Nanobody mutations at the interface with 7,8-dihydroneopterin aldolase

The target is 7,8-dihydroneopterin aldolase from Tissierellia bacterium: MTKLLIEDLEVYGYHGVYDFEKTKGQPFVLNCQVKLKDQGDIADDLADTISYVDVLDTLVEGFSQTAYDLVEYAAQEICRQILALDDRIEEVCLRIMKTDPPVEARLSGLGVEVCRSSI

The starting nanobody, numbered sequentially rather than by an antibody scheme, is: QVQLQESGGGLVQAGSSLRLACAATGSTSSINAIGWYRQAPGKQRGMVAIINSDGDTFYADSVKGRFTISRDNAKNTVYLQMNSLKPEDTATYYCHAMRLRDEDGKRVVDNYWGQGTQVTVSS

The predicted pose of the binder on its target:
Amino acid sequence: MTKLLIEDLEVYGYHGVYDFEKTKGQPFVLNCQVKLKDQGDIADDLADTISYVDVLDTLVEGFSQTAYDLVEYAAQEICRQILALDDRIEEVCLRIMKTDPPVEARLSGLGVEVCRSSI
Amino acid sequence: QVQLQESGGGLVQAGSSLRLACAATGSTSSINAIGWYRQAPGKQRGMVAIINSDGDTFYADSVKGRFTISRDNAKNTVYLQMNSLKPEDTATYYCHAMRLRDEDGKRVVDNYWGQGTQVTVSS
Repeated sequence: MTKLLIEDLEVYGYHGVYDFEKTKGQPFVLNCQVKLKDQGDIADDLADTISYVDVLDTLVEGFSQTAYDLVEYAAQEICRQILALDDRIEEVCLRIMKTDPPVEARLSGLGVEVCRSSI
Repeated sequence: QVQLQESGGGLVQAGSSLRLACAATGSTSSINAIGWYRQAPGKQRGMVAIINSDGDTFYADSVKGRFTISRDNAKNTVYLQMNSLKPEDTATYYCHAMRLRDEDGKRVVDNYWGQGTQVTVSS
């Protein structure tokens, strides 16, 4: 089983229901896992793997160039876009964290994780 | 419509400073945030620094304390002062702006990117 891992991708976004989230934005951190369908052993060939650059571009463009009320919806749409990059992708899990959330609680971050599968 | 033009990139030695500029033209009064992203060969485009409409600034952890973003509203220009440059800072630097209202005041989601300016830091 092969997973492509993107860890701690820093992005700025305008997702959220509060007015200031929509108008001022805030920093987010993304973590993404892309699970490939079981292919057995691969050759040393670019055709046997998924371009992580394409996944990263989709994450950055899908997140920084959109603005949704629900971070869950943003995650859902980005997962769908990543699944569409290659039919060898079995599952995409995307975690989106607000690193400075607008809450009084003492925590390191607040966010969601959404997974989508090709079935 | 917003157009962004970067300038100030170049080849410098480690430890040097550079100042990038991003000049914005067009419907600039409704820009909600503007800032800098960078992309090295074979790496993702990542956030470097953002300044929002209130003047609040946000920085990637890798550049905090070394880079400073600022804005000159009279010139519609955003600057990135890059101090103590490292080889790891080598990348194409892109200006990005987000506009969330059109000229009629309706909600939109408009993204604008510059063409990029190359920064190369040699050891």

All structures and outcomes here are computed predictions, with no measured affinity behind them.

Step 1 makes p.Leu100Thr and p.Arg107Lys in the binder's CDR3. Leu100 rests on target Tyr14, and Arg107 lies against target Lys22, a like charge. The variant ranks about level with the start, which remains the running best. Thr100 hydrogen-bonds to the backbone of target Lys22, while Lys107 only grazes target Asp69. The new bond may offset the lost packing.

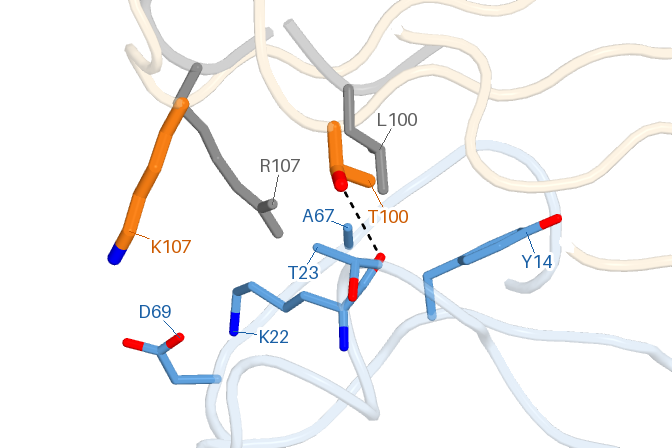
Mutations p.Leu100Thr and p.Arg107Lys near target Tyr14, Lys22 and Asp69, with old side chains gray, new ones orange and target residues blue. Here and below, any dashes link polar atoms that lie close in one sampled model; some don't hold up in repeat predictions, and the text doesn't count them.

Step 2 pairs p.Leu100Val, at the same Tyr14 contact, with p.Asn111His, where the CDR3 asparagine touches target Gln65 and hydrogen-bonds to its backbone. The pair ranks higher and becomes the running best. Val100 keeps the Tyr14 contact, and His111 bonds to the backbone of target Ser64 instead. Binder Asn32 reaches Tyr14 and framework Gln44 bonds to target Asp57, though binder Ala33 and Met98 give up some packing. Arg107 now hydrogen-bonds to the backbone of target Tyr14, Gly16, Ala67 and Tyr68 and forms a salt bridge with Asp69. A better-seated CDR3 may explain the gain, but neither mutation can be credited alone.

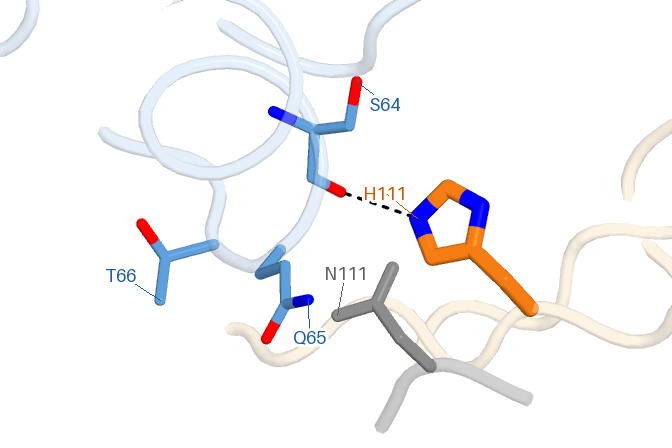
Mutation p.Asn111His beside target Ser64, Gln65 and Thr66.

Step 3 combines p.Ile50Met, at a CDR2 contact with target Tyr12, and p.Arg107Ser, at the center of that hydrogen-bond network. It scores far below the running best, with no reliable binding mode. Serine is probably too short to span the target loops as arginine does, though the more flexible Met50 may also contribute.

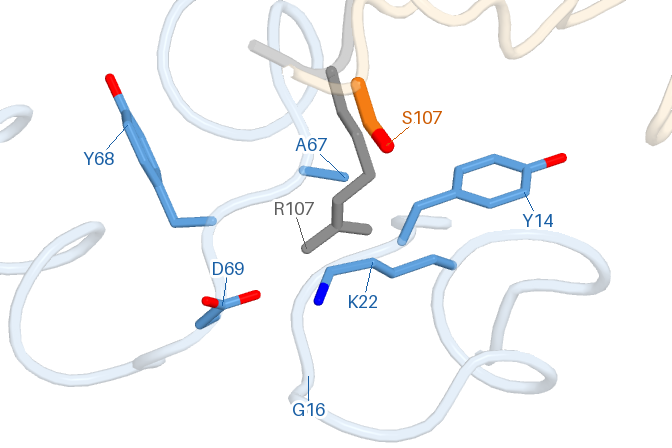
Mutation p.Arg107Ser with target Tyr14, Gly16, Lys22 and Ala67 to Asp69.

In step 4, p.Asp54Thr replaces a CDR2 salt bridge partner of target Lys24, and p.Met98Ile replaces a CDR3 residue lying on target Tyr12 and Tyr14. The variant ranks much lower, and its placement is uncertain. Both new side chains branch close to the backbone and might fit poorly, but their effects cannot be separated.

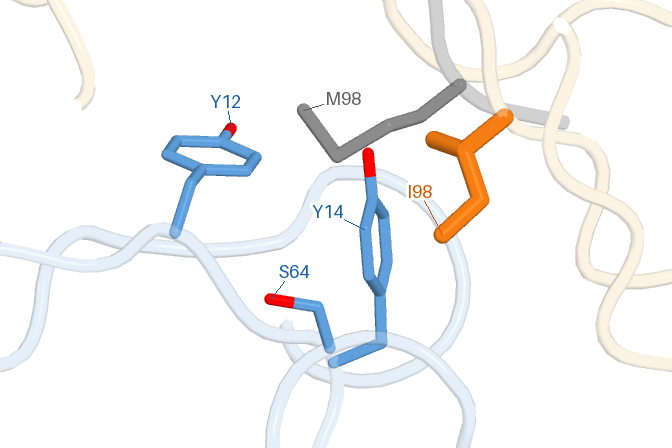
Mutation p.Met98Ile near target Tyr12, Tyr14 and Ser64.

Step 5 brings p.Phe58Leu, where the CDR2 ring sits against target Tyr12 and Pro27, and p.Arg107Asn, at the contact with the target's loop backbone and Asp69. Together they are predicted to destabilize the complex greatly, leaving no trustworthy model. Leucine offers less flat surface than phenylalanine, and asparagine lacks arginine's reach and charge, so either could be responsible.

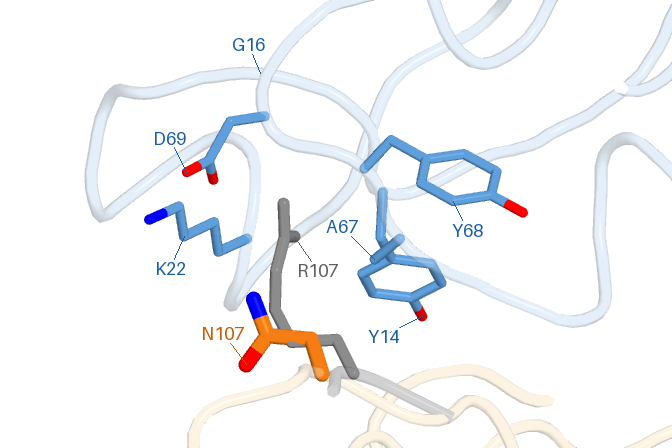
Mutation p.Arg107Asn with target Tyr14, Gly16, Lys22 and Ala67 to Asp69.

Step 6 tests p.Arg107Gln at the same site alongside p.Val109Ile. The CDR3 valine touches target Tyr14 and Gln65 and pairs backbone to backbone with Gln65. This design falls far below the running best and does not dock convincingly. Glutamine can donate hydrogen bonds but cannot form the salt bridge, and the larger isoleucine may crowd the backbone pairing.

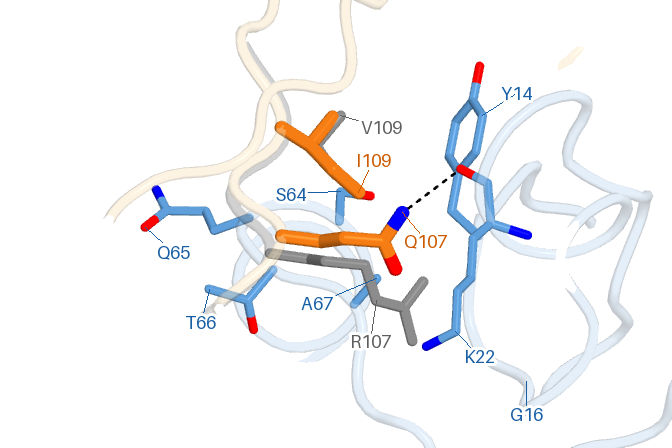
Mutations p.Arg107Gln and p.Val109Ile near target Tyr14, Gly16, Lys22 and Ser64 to Ala67.

Step 7 introduces p.Asn52Leu, at a CDR2 contact with target Lys24, and p.Arg107Leu, at the link to target Asp69 and the nearby backbone. The result ranks far lower, without a dependable orientation. Leucine at 107 would leave those polar target groups with no side-chain partner, a plausible cause, although Leu52 is not tested separately.

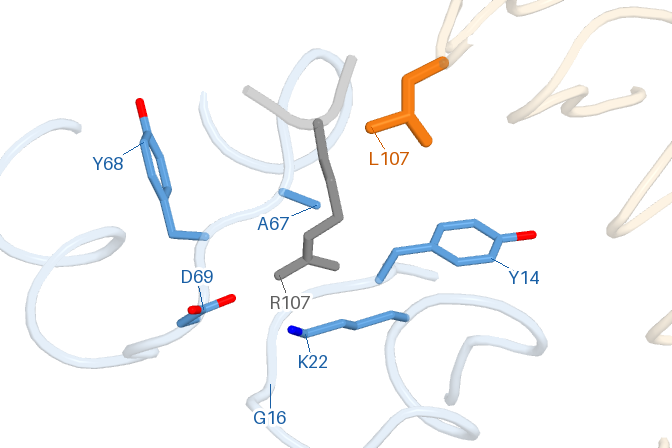
Mutation p.Arg107Leu, laid onto the earlier design's pose, with target Tyr14, Gly16, Lys22 and Ala67 to Asp69.

Step 8 changes CDR2 with p.Ser53Ile and p.Asp54Ala. Ser53 has no consistent target contact, while Asp54 holds the salt bridge to target Lys24. The variant scores above the running best and takes its place. Ile53 lies against target Thr23, Ala54 still touches Lys24, and binder Asn52 gains a hydrogen bond to target Tyr12. The salt bridge is dispensable in this pairing, perhaps because charge pairs near solvent contribute little and the nonpolar parts of these helix residues offer useful packing.

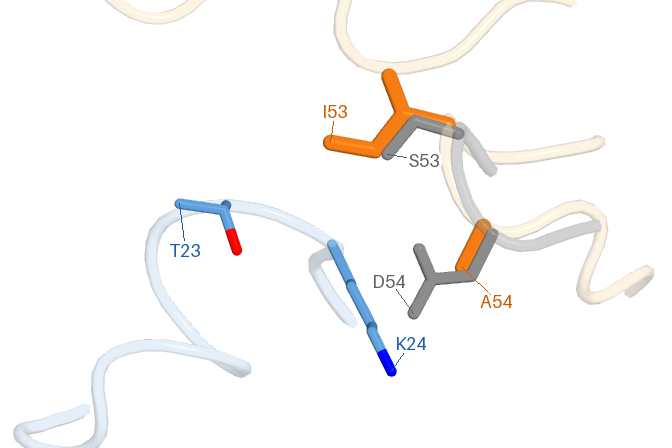
Mutations p.Ser53Ile and p.Asp54Ala beside target Thr23 and Lys24.

Step 9 applies p.Val100Ala, at the Tyr14 contact, and p.Arg107Glu, at the salt bridge to target Asp69. A large destabilization of the complex is predicted. Ala100 touches target Thr23 instead, and Glu107 loses the arginine's network, lying against target Lys22 and near the like-charged Asp19. Binder Arg101 pairs with Asp19, but the Gln44 and Asn52 hydrogen bonds to target Asp57 and Tyr12 disappear. The charge reversal is the likelier cause, since glutamate cannot donate bonds to backbone carbonyls.

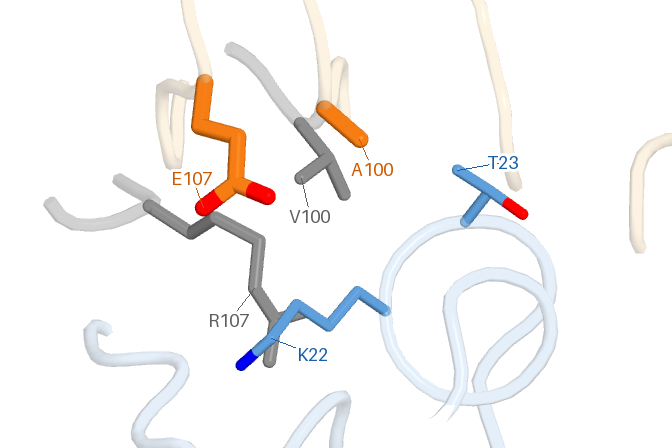
Mutations p.Val100Ala and p.Arg107Glu near target Lys22 and Thr23, with the old binder laid onto the new pose.

Step 10 makes only p.Asp56Pro, at a CDR2 residue that just brushes target Lys24. It scores far below the running best, and no clear binding mode emerges. So light a contact does not explain the drop. Proline may instead distort the CDR2 backbone.

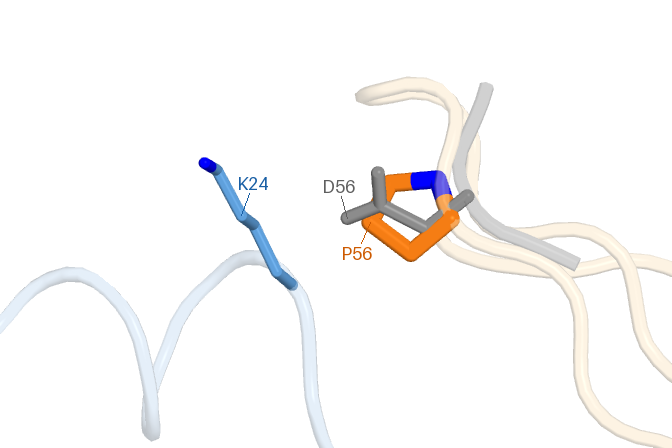
Mutation p.Asp56Pro near target Lys24, laid onto the earlier design's pose.

Step 11 joins p.Val108Ala and p.Val109His in CDR3. Val108 skims target Gln65 and Thr66, while Val109 sits against both and pairs with the Gln65 backbone. The design ranks much lower, with its position unresolved. Valine favors an extended backbone, so replacing both may loosen this segment, and histidine may be too bulky at 109.

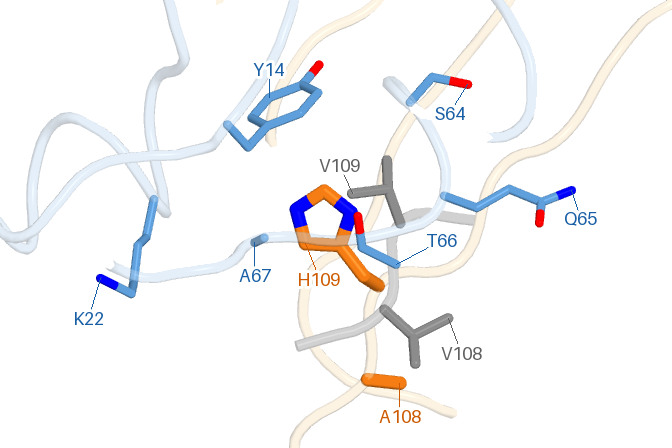
Mutations p.Val108Ala and p.Val109His near target Tyr14, Lys22 and Ser64 to Ala67.

Step 12 is p.Arg107Pro alone, at the residue linking the target's Tyr14 and Tyr68 loops. The mutation is predicted to destabilize the complex severely, and the modelled placement is unreliable. This isolates position 107 as sensitive, although proline removes both the arginine's side-chain bonds and the backbone NH, so the loss could reflect either.

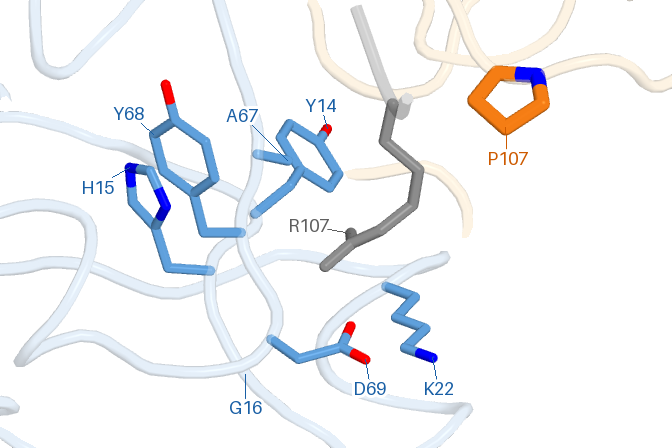
Mutation p.Arg107Pro, laid onto the earlier design's pose, with target Tyr14 to Gly16, Lys22 and Ala67 to Asp69.

Step 13 combines p.Asn52Asp and p.His111Tyr. Asn52 hydrogen-bonds to target Tyr12 and the Lys24 backbone, and His111 to the Ser64 backbone. The variant scores far below the running best and finds no convincing fit. Aspartate lacks the amide's hydrogen-bond donor, and tyrosine may be too long to reproduce histidine's bond.

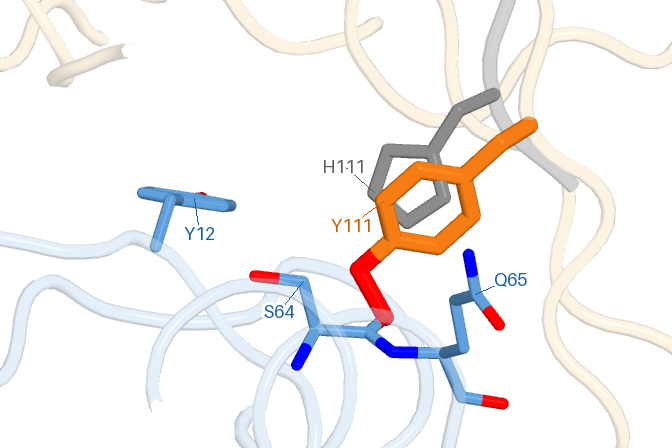
Mutation p.His111Tyr near target Tyr12, Ser64 and Gln65.

Step 14 addresses the same contacts with p.Asn52His and p.His111Asn, the latter restoring the starting residue. This pair also ranks far lower, with no well-defined complex. Asn111 is compatible with docking in the starting design, which casts suspicion on the bulkier ring at 52, though the reversion may cost something too.

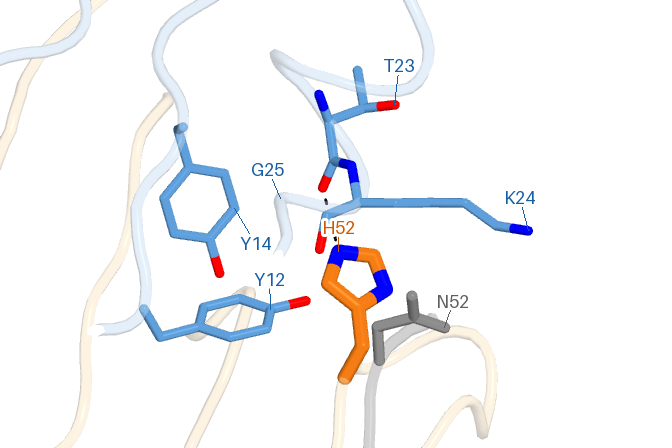
Mutation p.Asn52His near target Tyr12, Tyr14 and Thr23 to Gly25.

Step 15 makes p.Arg107Lys, in the loop network around target Asp69, and p.His111Phe, at the Ser64 backbone bond. The design lands far below the running best. The binder shifts, with Lys107 touching only target Lys22 and Phe111 lying on Ser64 and Gln65 without a hydrogen bond. Binder Val109 loses its backbone pairing, and new framework contacts with target Glu10 and Tyr12 do not compensate. Lysine is tolerated in step 1, before the arginine's network forms, which suggests that positive charge alone cannot sustain it. Phe111 may share the blame.

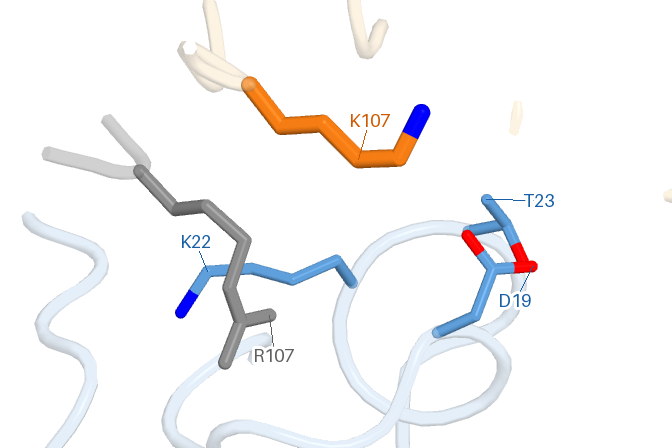
Mutation p.Arg107Lys near target Asp19, Lys22 and Thr23, with the old binder laid onto the new pose.

Step 16 makes only p.Met98Gln, where methionine lies on target Tyr12 and Tyr14. It ranks higher and becomes the running best. Gln98 leaves Tyr12 but keeps its packing on Tyr14 and adds a hydrogen bond to it. Binder Val109 trades target Thr66 for Tyr14, and Asn52 loses its bond to the Lys24 backbone. Glutamine probably suits the site because it is unbranched near the backbone, like methionine and unlike the isoleucine of step 4, while adding a polar tip.

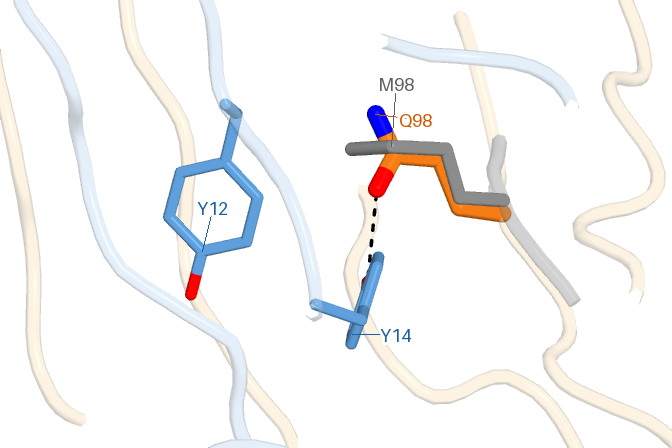
Mutation p.Met98Gln beside target Tyr12 and Tyr14.

The best design overall carries p.Ser53Ile, p.Asp54Ala, p.Met98Gln, p.Leu100Val and p.Asn111His. It ranks far above the start, and its interface is predicted with confidence. Its sequence is: QVQLQESGGGLVQAGSSLRLACAATGSTSSINAIGWYRQAPGKQRGMVAIINIAGDTFYADSVKGRFTISRDNAKNTVYLQMNSLKPEDTATYYCHAQRVRDEDGKRVVDHYWGQGTQVTVSS

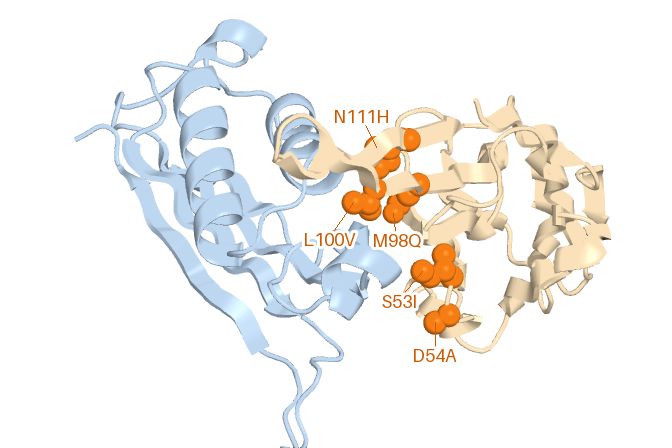
The final complex, with the target pale blue, the binder pale orange and side chains that differ from the start as orange spheres.

The predictions favor a binder that covers the target's Tyr12 and Tyr14 with both packing and hydrogen bonds. Binder Ile50, Phe58 and the small amide of Asn52 serve Tyr12, while Asn32, Gln98, Val100 and Val109 surround Tyr14, with Gln98 the only gain traced to a single mutation. They favor arginine at 107, whose reach and multiple donors engage the target's loop backbone and Asp69, followed by a compact valine at 109 and histidine at 111 to hold the backbone of target Gln65 and Ser64. At target Thr23 and Lys24, nonpolar Ile53 and Ala54 together are preferred over the original pair with its salt bridge.

The predictions argue against proline at binder positions 56 and 107, and against any tested replacement of Arg107 once its network has formed. Substitutions at 52, larger residues at 109 and phenylalanine or tyrosine at 111 also look unfavorable, though that evidence comes only from paired mutations.